The surface this antibody covered is a patch of beta strands, with neighbouring loops and the edge of a helix, on the head-tail joining protein from Alphaproteobacteria. Every structure and binding effect we will look at was computed rather than measured.

Here is the target, possibly one domain of the full protein: MSAFSRAVDAAFRNVDIASDAIYQVGGAGLQTNVRVILSSPDRVAQFSSGRFVVDSVGLEVRVADAPELAVDDMFIIGTDTYVVIGAPERDSQRLVWSAEVKLAV

And here is the starting antibody Fv: VH: EVQLQQSGPELVKPGASVKISCKASGYTFTDPNMNWVKQSHGKSLEWIGDINPLFGKTSYNQKFKARATLTVDKSSSTAYMELRSLTSEDSAVYYCVKPLQIGYQQAGLDVWGTGTTVTVSS VL: DIVMTQSPASLAVSLGQRATISCRASKSLLLRGKNYLHWYQQKPGQPPKLLIYLASKLESGVPVRFSGSGSGTDFTLNIHPVEEEDVATYYCQHSVEYPQTFGSGTKLEIK

In silico complex, binder last:
């Protein structure tokens, strides 16, 4: 196991970085526990001087925990439900998915 | 060795409640969800519901939702099912069941508890 | 709720022959390329035992004479060759969505 892989696993175990979530494939499947990292990637807010802010959030989950992560998958974190709205992307090491999610109403 | 040890047989009267315990060992109790299944007269299998041991979130078969309550005690790695307003139709064997989890998905019902026979008679 | 229909209700097979059990679902059990259909064996006085998960995958310790096939709504459990210890009731079950439901069972006997 590489040093990078061990660092990824440590980040997802860290209670200050990662959260417990319930993962539901396609919003219809049975619910399972995963560890996720919600980021405040207000990258759109970086453009506030002529830009707009969207109500989307960045979400990371290990590829091993959600190998077929796709649009319409859902994550329940606390009382909030998030929906994947864009095609997820893997990192160069294929260890972590990054996805854009929005709070479901 | 994953083991699910259930409480012993119950003989109860119609209208009463029963609370069945399921003590888990040999795995991390907070993952996966604990399931409960009813088996009537050694044949019909019915899924009652499941509970997320980490969050306490439950899902119920609508047939049982009004009368069943699933709970967990994480400190003792024990799941409970309470069934209220019992009738003779509730006479059955009740199982707690740990699903097979493959990565993010719960597949078949892998480890079955020892079973608890409930007999409802007047 | 997804209705799971098993056939036949009972089946008598000679030792060494093939037993074939059918399970049909009222709705597709396919989700993201996997069929959430599982098979169980139950002998008298025992809890059910998981045999096959995700339509065709053998649980650890299950003999290779058990096999599962099918996709979508139609699934089959095969036992070949049938042995004396295979006398039991067999159930299919789905876990594609809530609530999970079971078939009514197929009792296998040796003739």
């Amino acid at each position: 196991m590489s040093a990078f892989s061990r660092a990824v696993d440590a980040a997802f175990r860290n209670v200050d970085i990662a959260s417990d979530a319930i993962y539901q494939v396609g919003g219809a499947g049975l619910q399972t526990n995963v560890r996720v990292i919600l980021s405040s990637p207000d990258r759109v807010a970086q453009f506030s001087s002529g830009r707009f802010v969207v109500d989307s959030v960045g979400l990371e989950v290990r590829v091993a925990d959600a190998p077929e992560l796709a649009v319409d998958d859902m994550f329940i974190i606390g009382t909030d439900t998030y929906v994947v709205i864009g095609a997820p992307e893997r990192d160069s090491q294929r260890l972590v998915w990054s996805a854009e999610v929005k709070l479901a109403v | 060795e994953v083991q699910l040890q259930q409480s012993g047989p119950e003989l109860v009267k119609p209208g009463a409640s029963v609370k069945i315990s399921c003590k888990a060992s040999g795995y991390t109790f907070t993952d996966p969800n604990m399931n409960w299944v009813k088996q009537s007269h050694g044949k019909s299998l019915e899924w009652i519901g499941d509970i997320n041991p980490l969050f306490g979130k439950t899902s119920y078969n609508q047939k049982f939702k009004a009368r069943a309550t699933l709970t967990v005690d994480k400190s003792s790695s024990t799941a409970y099912m309470e069934l209220r307003s019992l009738t003779s139709e509730d006479s059955a064997v009740y199982y707690c069941v740990k699903p097979l989890q493959i990565g993010y998905q719960q597949a078949g019902l892998d480890v079955w508890g020892t079973g608890t026979t409930v007999t409802v008679s007047s | 709720d997804i209705v799971m229909t098993q056939s036949p209700a009972s089946l008598a097979v000679s030792l060494g022959q093939r037993a074939t059990i059918s399970c049909r679902a009222s709705k597709s059990l396919l989700l993201r390329g996997k069929n959430y259909l599982h098979w169980y064996q139950q002998k008298p006085g025992q809890p059910p035992k998981l045999l096959i998960y995700l339509a065709s995958k053998l649980e650890s310790g299950v003999p290779v004479r058990f096999s599962g096939s099918g996709s979508g709504t139609d699934f089959t459990l095969n036992i070949h060759p049938v042995e004396e210890e295979d006398v039991a009731t067999y159930y299919c079950q789905h876990s594609v969505e809530y609530p999970q439901t079971f078939g009514s069972g197929t009792k296998l006997e040796i003739k």

Binder residues carry HC for heavy chain or LC for light chain, and all others belong to the target. Numbering runs sequentially along each chain. Each mutant was built on the current lead, the best design so far, and its edits were carried forward only if it did better.

## Mutant 1

Incorporating HC proline 32 to valine and HC glutamine 106 to proline was predicted to boost affinity. HC Gln106 had hydrogen bonded to the Gln31 backbone and rested against Thr32; the proline instead met Leu30, a suitably nonpolar partner. HC Asn33 and HC Ser59 gained hydrogen bonds to Gln31. HC position 32 made no lasting contact either way, but an indirect contribution could not be excluded. Both edits entered the current lead.

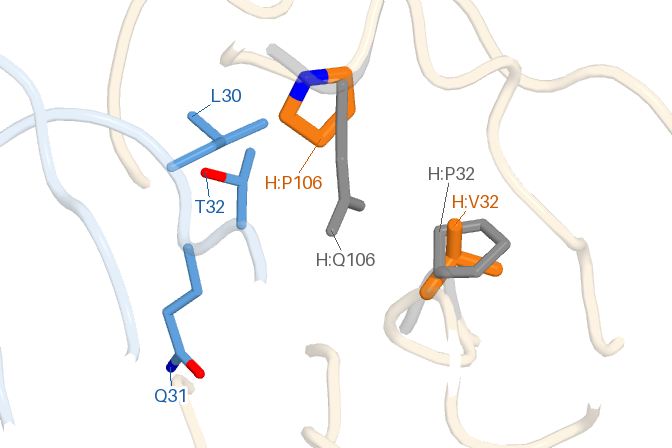
HC proline 32 to valine and glutamine 106 to proline, with old side chains gray, new ones orange, and target Leu30, Gln31 and Thr32 blue. Here and below, any dashes link polar atoms that lie close in one sampled model; only those that persist from model to model count as bonds in the text.

## Mutant 2

The binder was altered by LC glycine 33 to threonine, and its predicted grip loosened. Glycine had only grazed Glu68, whereas threonine lay against it and formed a hydrogen bond. But HC Asn33 lost its bond to Gln31, and heavy-chain contacts with Ile22 and Ile76 disappeared, perhaps outweighing the local gain.

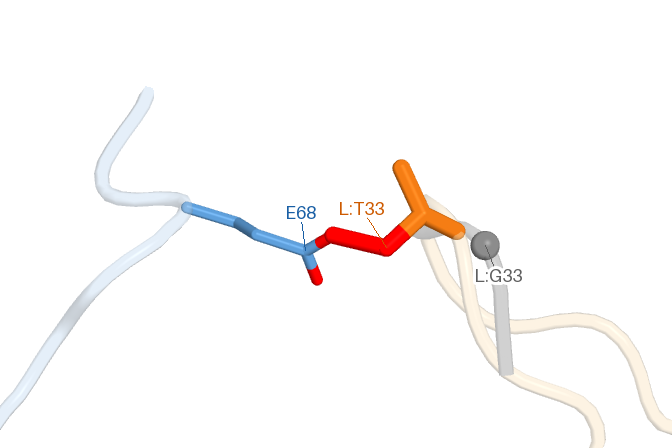
LC glycine 33 to threonine, beside target Glu68.

## Mutant 3

For the mutant with HC asparagine 52 to phenylalanine and HC phenylalanine 55 to isoleucine, computed affinity was far lower than the current lead's. Both new residues reached Ile22, but HC Phe52 could not replace asparagine's hydrogen bond to target Asn33, and the smaller HC Ile55 gave up Asp20 and Ala21. Three hydrogen bonds to Gln31 also vanished, suggesting a wider disturbance.

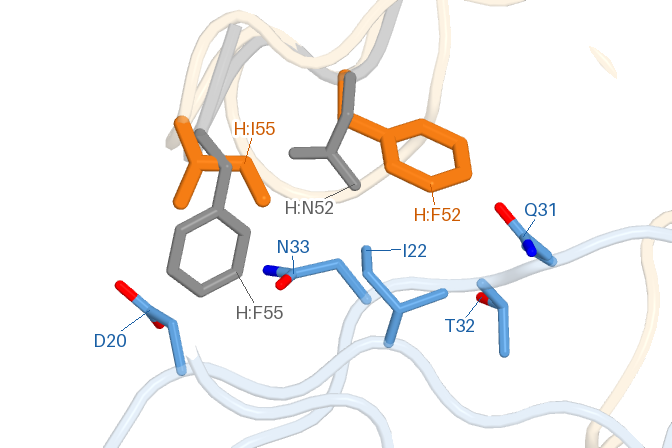
HC asparagine 52 to phenylalanine and phenylalanine 55 to isoleucine near target Asp20, Ile22 and Asn33, with the old binder superimposed on the new pose.

## Mutant 4

With LC valine 96 to tryptophan and LC glutamate 97 to phenylalanine, the binder was expected to bind far less avidly. The original residues had only skimmed the loop around Leu30. Two large aromatics may have crowded it, but the mutant could not be placed reliably, so that remained a guess.

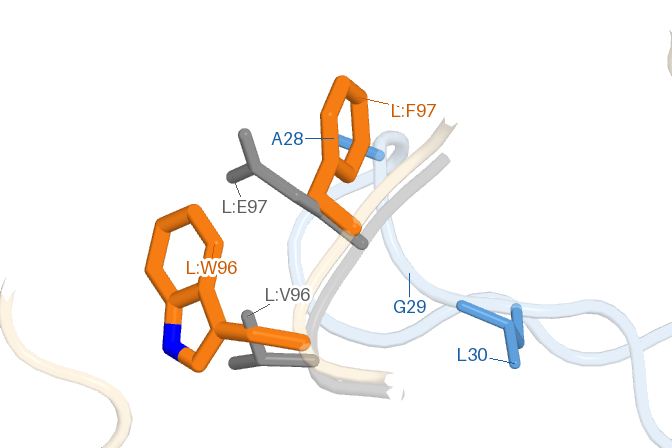
LC valine 96 to tryptophan and glutamate 97 to phenylalanine, overlaid on the earlier pose near target Gly29 and Leu30.

## Mutant 5

Incorporating HC tyrosine 104 to isoleucine and LC glycine 33 to methionine left predicted affinity about the same. Isoleucine lost Tyr23 but kept Val25, Pro67 and a hydrogen bond from its backbone to Thr32. Methionine, like glycine, scarcely reached Glu68. The aromatic ring seemed dispensable, although neither edit was kept.

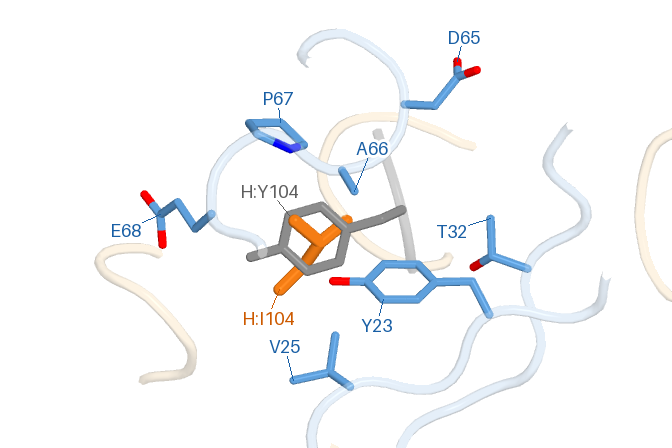
HC tyrosine 104 to isoleucine, among target Tyr23, Val25, Thr32 and Pro67.

## Mutant 6

The edits here were HC glutamine 105 to leucine and LC serine 95 to methionine, and the modelled grip weakened. HC position 105 let go of Leu30, while the longer LC Met95 settled against it. That exchange came with the loss of the HC Asn33 and HC Ser59 bonds to Gln31, a plausible source of the decline.

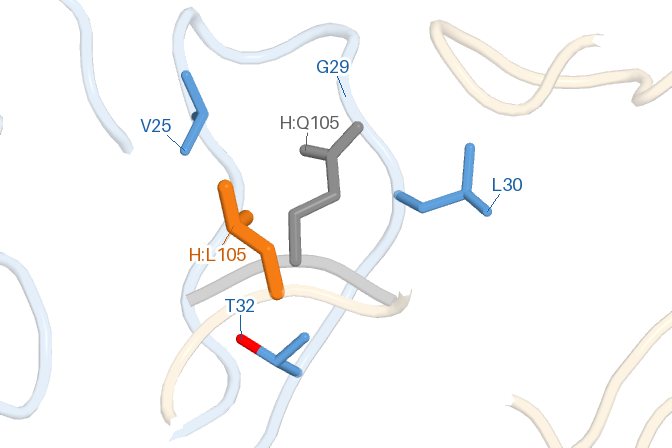
HC glutamine 105 to leucine, near target Val25, Leu30 and Thr32.

## Mutant 7

For LC leucine 31 to isoleucine, predicted affinity was lower. Leucine had sat against Val25, which isoleucine hardly touched, and the heavy chain lost contacts with Gln31, Ile22 and Ile76. Both side chains are hydrophobic, but isoleucine branches nearer the backbone, so shape probably mattered.

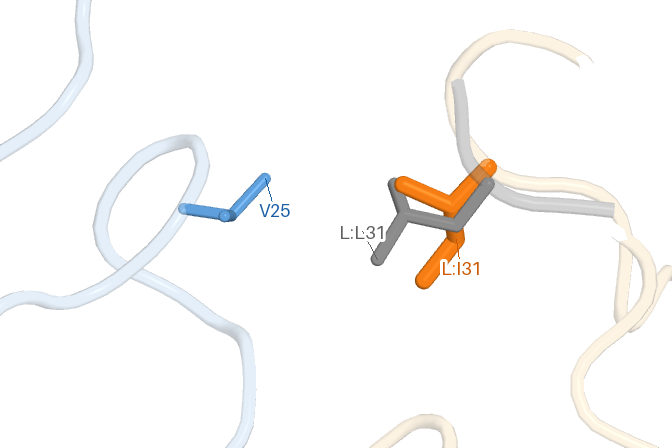
LC leucine 31 to isoleucine, beside target Val25.

## Mutant 8

With LC tyrosine 98 to tryptophan, the binder was predicted to bind much less avidly. Tyrosine had covered Leu30 and Gln31 and hydrogen bonded to the Gln31 backbone. Tryptophan met only Gly29, and HC Lys57 and HC Ser59 lost Gln31 too. The larger ring apparently fitted this loop poorly.

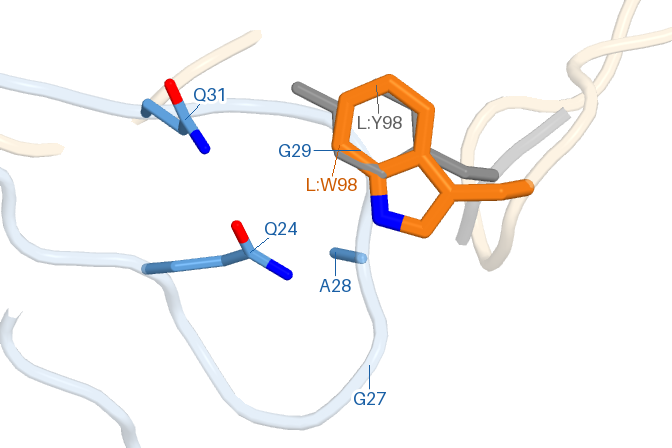
LC tyrosine 98 to tryptophan near target Gly29 and Gln31, with the old binder superimposed on the new pose.

## Mutant 9

Incorporating HC serine 59 to histidine and LC valine 96 to isoleucine sharply reduced computed affinity. Histidine preserved serine's hydrogen bond to Gln31 and added packing, while LC position 96 stayed peripheral. However, HC Asn33 lost Gln31, HC Asn52 lost Ile22, and HC Phe55 lost Ala21. Histidine may have displaced its neighbours, though neither edit was tested alone.

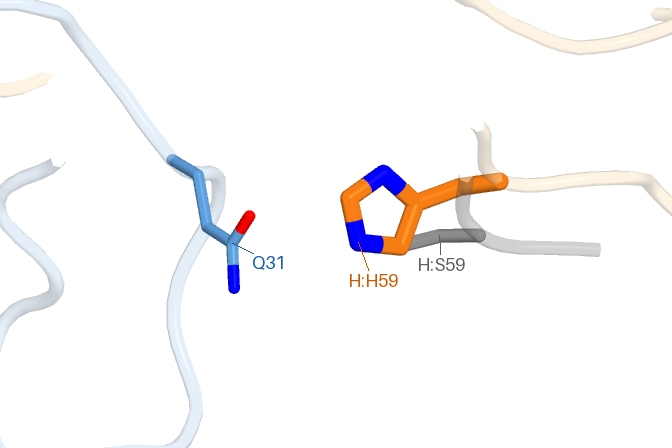
HC serine 59 to histidine, beside target Gln31.

## Mutant 10

The binder received HC tyrosine 104 to serine and LC arginine 32 to proline, and its predicted grip stayed much as it was. Serine traded tyrosine's contacts for a hydrogen bond to Glu68. Proline still touched Glu68, but lacked arginine's bond to that backbone, its Val25 contact and its salt bridge with Asp73. The contacts did not explain why so much loss cost so little. The current lead stood.

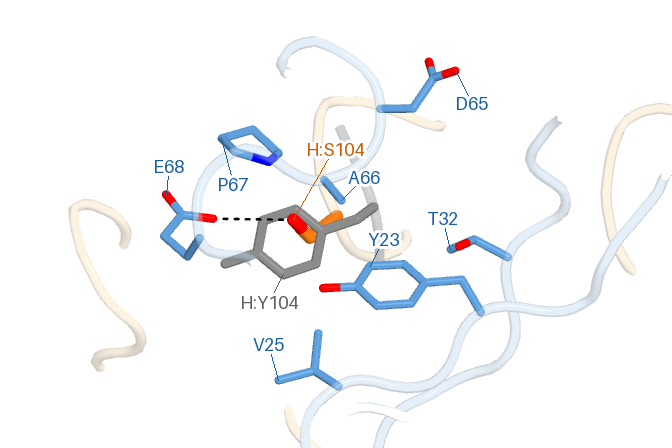
HC tyrosine 104 to serine, near target Tyr23, Val25, Pro67 and Glu68.

## Mutant 11

For HC proline 99 to leucine, computed affinity was higher. Proline had made no stable contact, whereas leucine reached Leu30, plausibly burying more hydrophobic surface. LC Ser95 also met Leu30, and LC Arg32 gained a hydrogen bond to the Val71 backbone. Despite lost bonds from HC Ser59 to Gln31 and HC Tyr104 to Thr32, this mutant became the current lead.

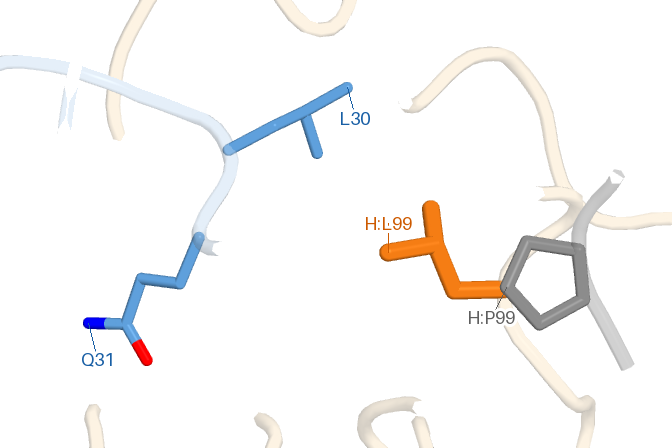
HC proline 99 to leucine, beside target Leu30 and Gln31.

## Mutant 12

With HC asparagine 52 to serine and LC tyrosine 98 to aspartate, the binder was expected to bind far more weakly. The asparagine had engaged target Ile22 and Asn33, and the tyrosine by then lay against Gly29. Shorter side chains might have fallen short of these partners, but no trustworthy pose emerged to confirm it.

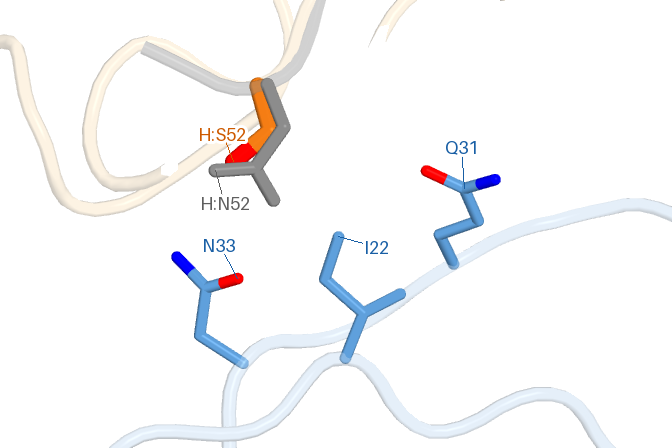
HC asparagine 52 to serine, overlaid on the earlier pose near target Ile22, Gln31 and Asn33.

## Mutant 13

Incorporating HC threonine 30 to alanine and HC phenylalanine 55 to arginine greatly reduced predicted affinity. Alanine kept the hydrogen bond to target Asn33, which used the binder's backbone. Arginine retained Ile22 and bonded to the Ile76 backbone, but lost Asp20 and Ala21. A flexible, charged chain may have been a poor substitute for a flat ring on this strand.

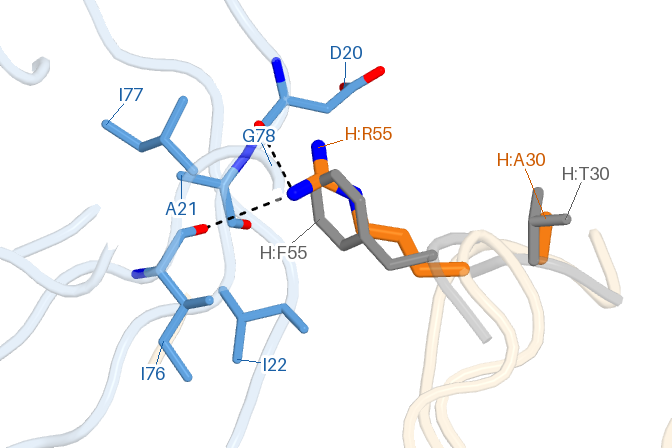
HC threonine 30 to alanine and phenylalanine 55 to arginine, with target Asp20, Ala21, Ile22 and Ile76.

## Mutant 14

The binder was altered by HC phenylalanine 55 to tyrosine and HC tyrosine 104 to glycine, and its modelled grip tightened. HC Tyr55 kept a ring against Asp20 and Ile22, exchanged Ala21 for Ile77 and Gly78, and, now carrying a hydroxyl, hydrogen bonded to the backbones of Asp20 and Gly78.

HC Gly104 gave up packing against Asp65 and Pro67, but its backbone bonded to Thr32 and the Asp65 backbone, perhaps helped by glycine's flexibility. HC Lys57 and HC Ser59 also re-engaged Gln31. Either edit could have driven the gain, and both joined the current lead.

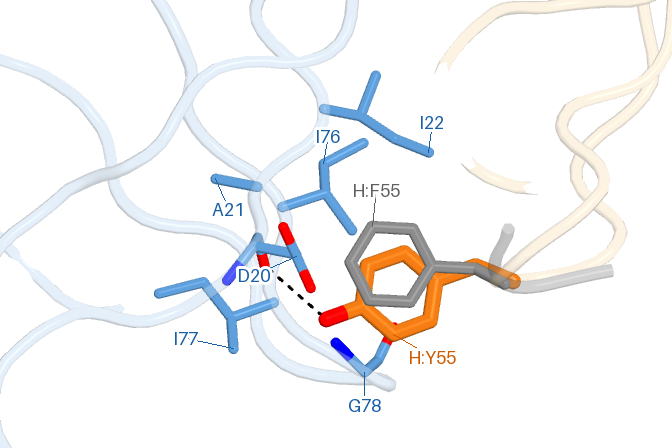
HC phenylalanine 55 to tyrosine, among target Asp20, Ile22, Ile77 and Gly78.

## Mutant 15

For HC threonine 58 to serine with HC glycine 104 to leucine, predicted affinity was far lower. Serine lost threonine's faint contact with Gln31, and neighbouring HC Lys57 released Gln31 as well. Leucine nestled against Tyr23, Val34, Asp65 and Ala66 but forfeited the backbone bond to Asp65. The extra packing apparently could not compensate.

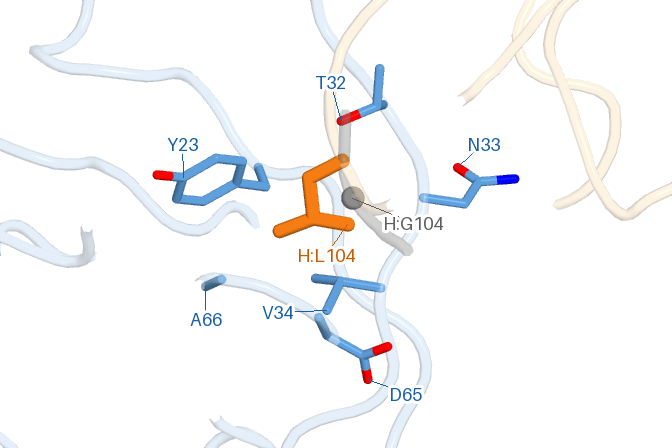
HC glycine 104 to leucine, among target Tyr23, Val34, Asp65 and Ala66.

## Mutant 16

With HC glycine 104 to methionine, the binder was expected to bind less avidly. Methionine kept both of glycine's backbone bonds and added packing against Tyr23, Val34, Asp65 and Ala66. Elsewhere, HC Lys57 lost its bond to Gln31, HC Gln105 left Pro67, and LC Tyr98 left Gly29. Accommodating a side chain here may have unsettled the wider interface.

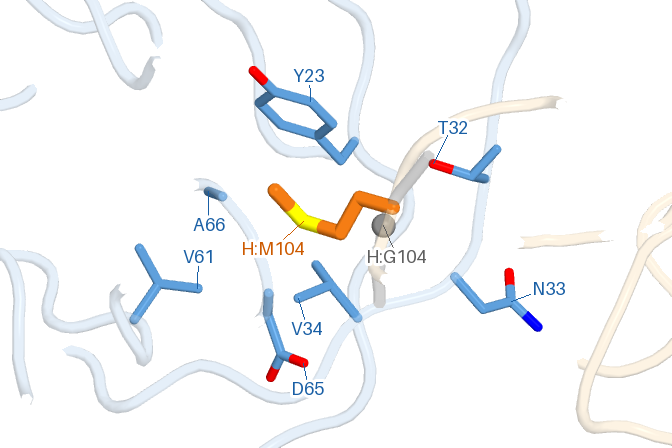
HC glycine 104 to methionine, among target Tyr23, Thr32, Val34 and Asp65.

## Mutant 17

Incorporating HC asparagine 52 to tyrosine and HC leucine 54 to isoleucine reduced computed affinity. Isoleucine touched Asp20 as leucine had. Tyrosine spread over target Ala21, Ile22 and Asn33 without reproducing asparagine's hydrogen bond. HC Lys57 and HC Ser59 lost their bonds to Gln31, though HC Asn33 gained one to its backbone. Again, a ring seemed a poor replacement for the small amide.

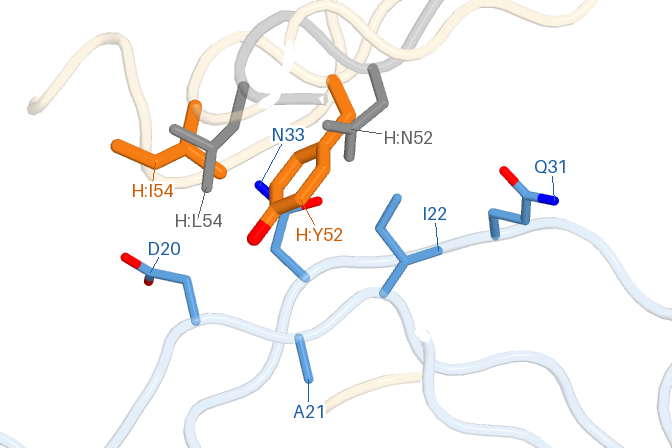
HC asparagine 52 to tyrosine and leucine 54 to isoleucine, near target Asp20, Ile22 and Asn33.

## Mutant 18

The binder received LC serine 95 to arginine, and its predicted grip loosened greatly. Serine had sat just at the edge of Leu30. A long, charged side chain probably suited that hydrophobic neighbour badly, but the mutant's placement was too uncertain to interpret.

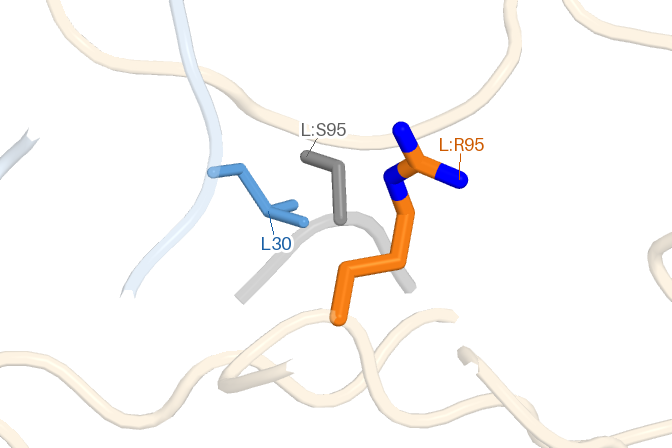
LC serine 95 to arginine, beside target Leu30.

## The overall best design

Mutant 14 finished on top, with predicted binding far better than the start. Its light chain was unchanged, and it carried five HC edits: proline 32 to valine, phenylalanine 55 to tyrosine, proline 99 to leucine, tyrosine 104 to glycine and glutamine 106 to proline.

Here is its sequence: VH: EVQLQQSGPELVKPGASVKISCKASGYTFTDVNMNWVKQSHGKSLEWIGDINPLYGKTSYNQKFKARATLTVDKSSSTAYMELRSLTSEDSAVYYCVKLLQIGGQPAGLDVWGTGTTVTVSS VL: DIVMTQSPASLAVSLGQRATISCRASKSLLLRGKNYLHWYQQKPGQPPKLLIYLASKLESGVPVRFSGSGSGTDFTLNIHPVEEEDVATYYCQHSVEYPQTFGSGTKLEIK

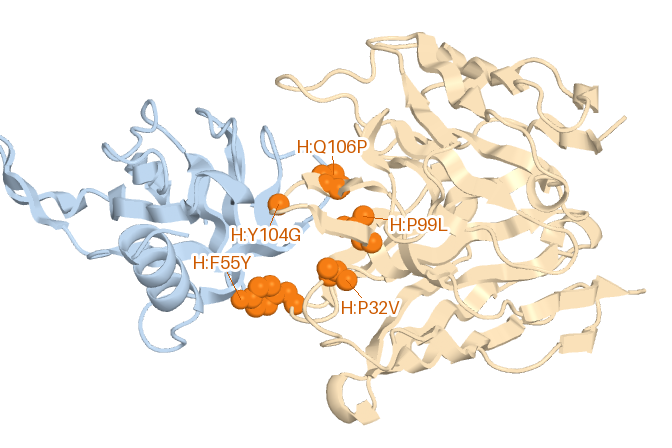
The whole final complex, with the target pale blue, the binder pale orange, and side chains that differ from the start as orange spheres.

So what did this target want? The predictions favored nonpolar side chains around Leu30, such as HC Leu99 and HC Pro106, although the leucine's direct contact was absent from the final model. Next door, they favored hydrogen bonds to Gln31 from HC Ser59, LC Tyr98 and the HC Lys57 backbone, and to target Asn33 from the amide of HC Asn52.

Over Asp20, Ile22 and Gly78, they favored an aromatic ring with a hydroxyl at HC position 55, paired with glycine at HC position 104 offering its backbone to Thr32 and Asp65. Against Val25, LC Leu31 did better than isoleucine.

They argued against rings at HC position 52, removing the ring at HC position 55, and enlarging HC Ser59 or LC positions 95 to 98, though much of that evidence came from paired edits. Above all, a new local contact often failed to improve predicted binding when hydrogen bonds around Gln31 were lost along the way.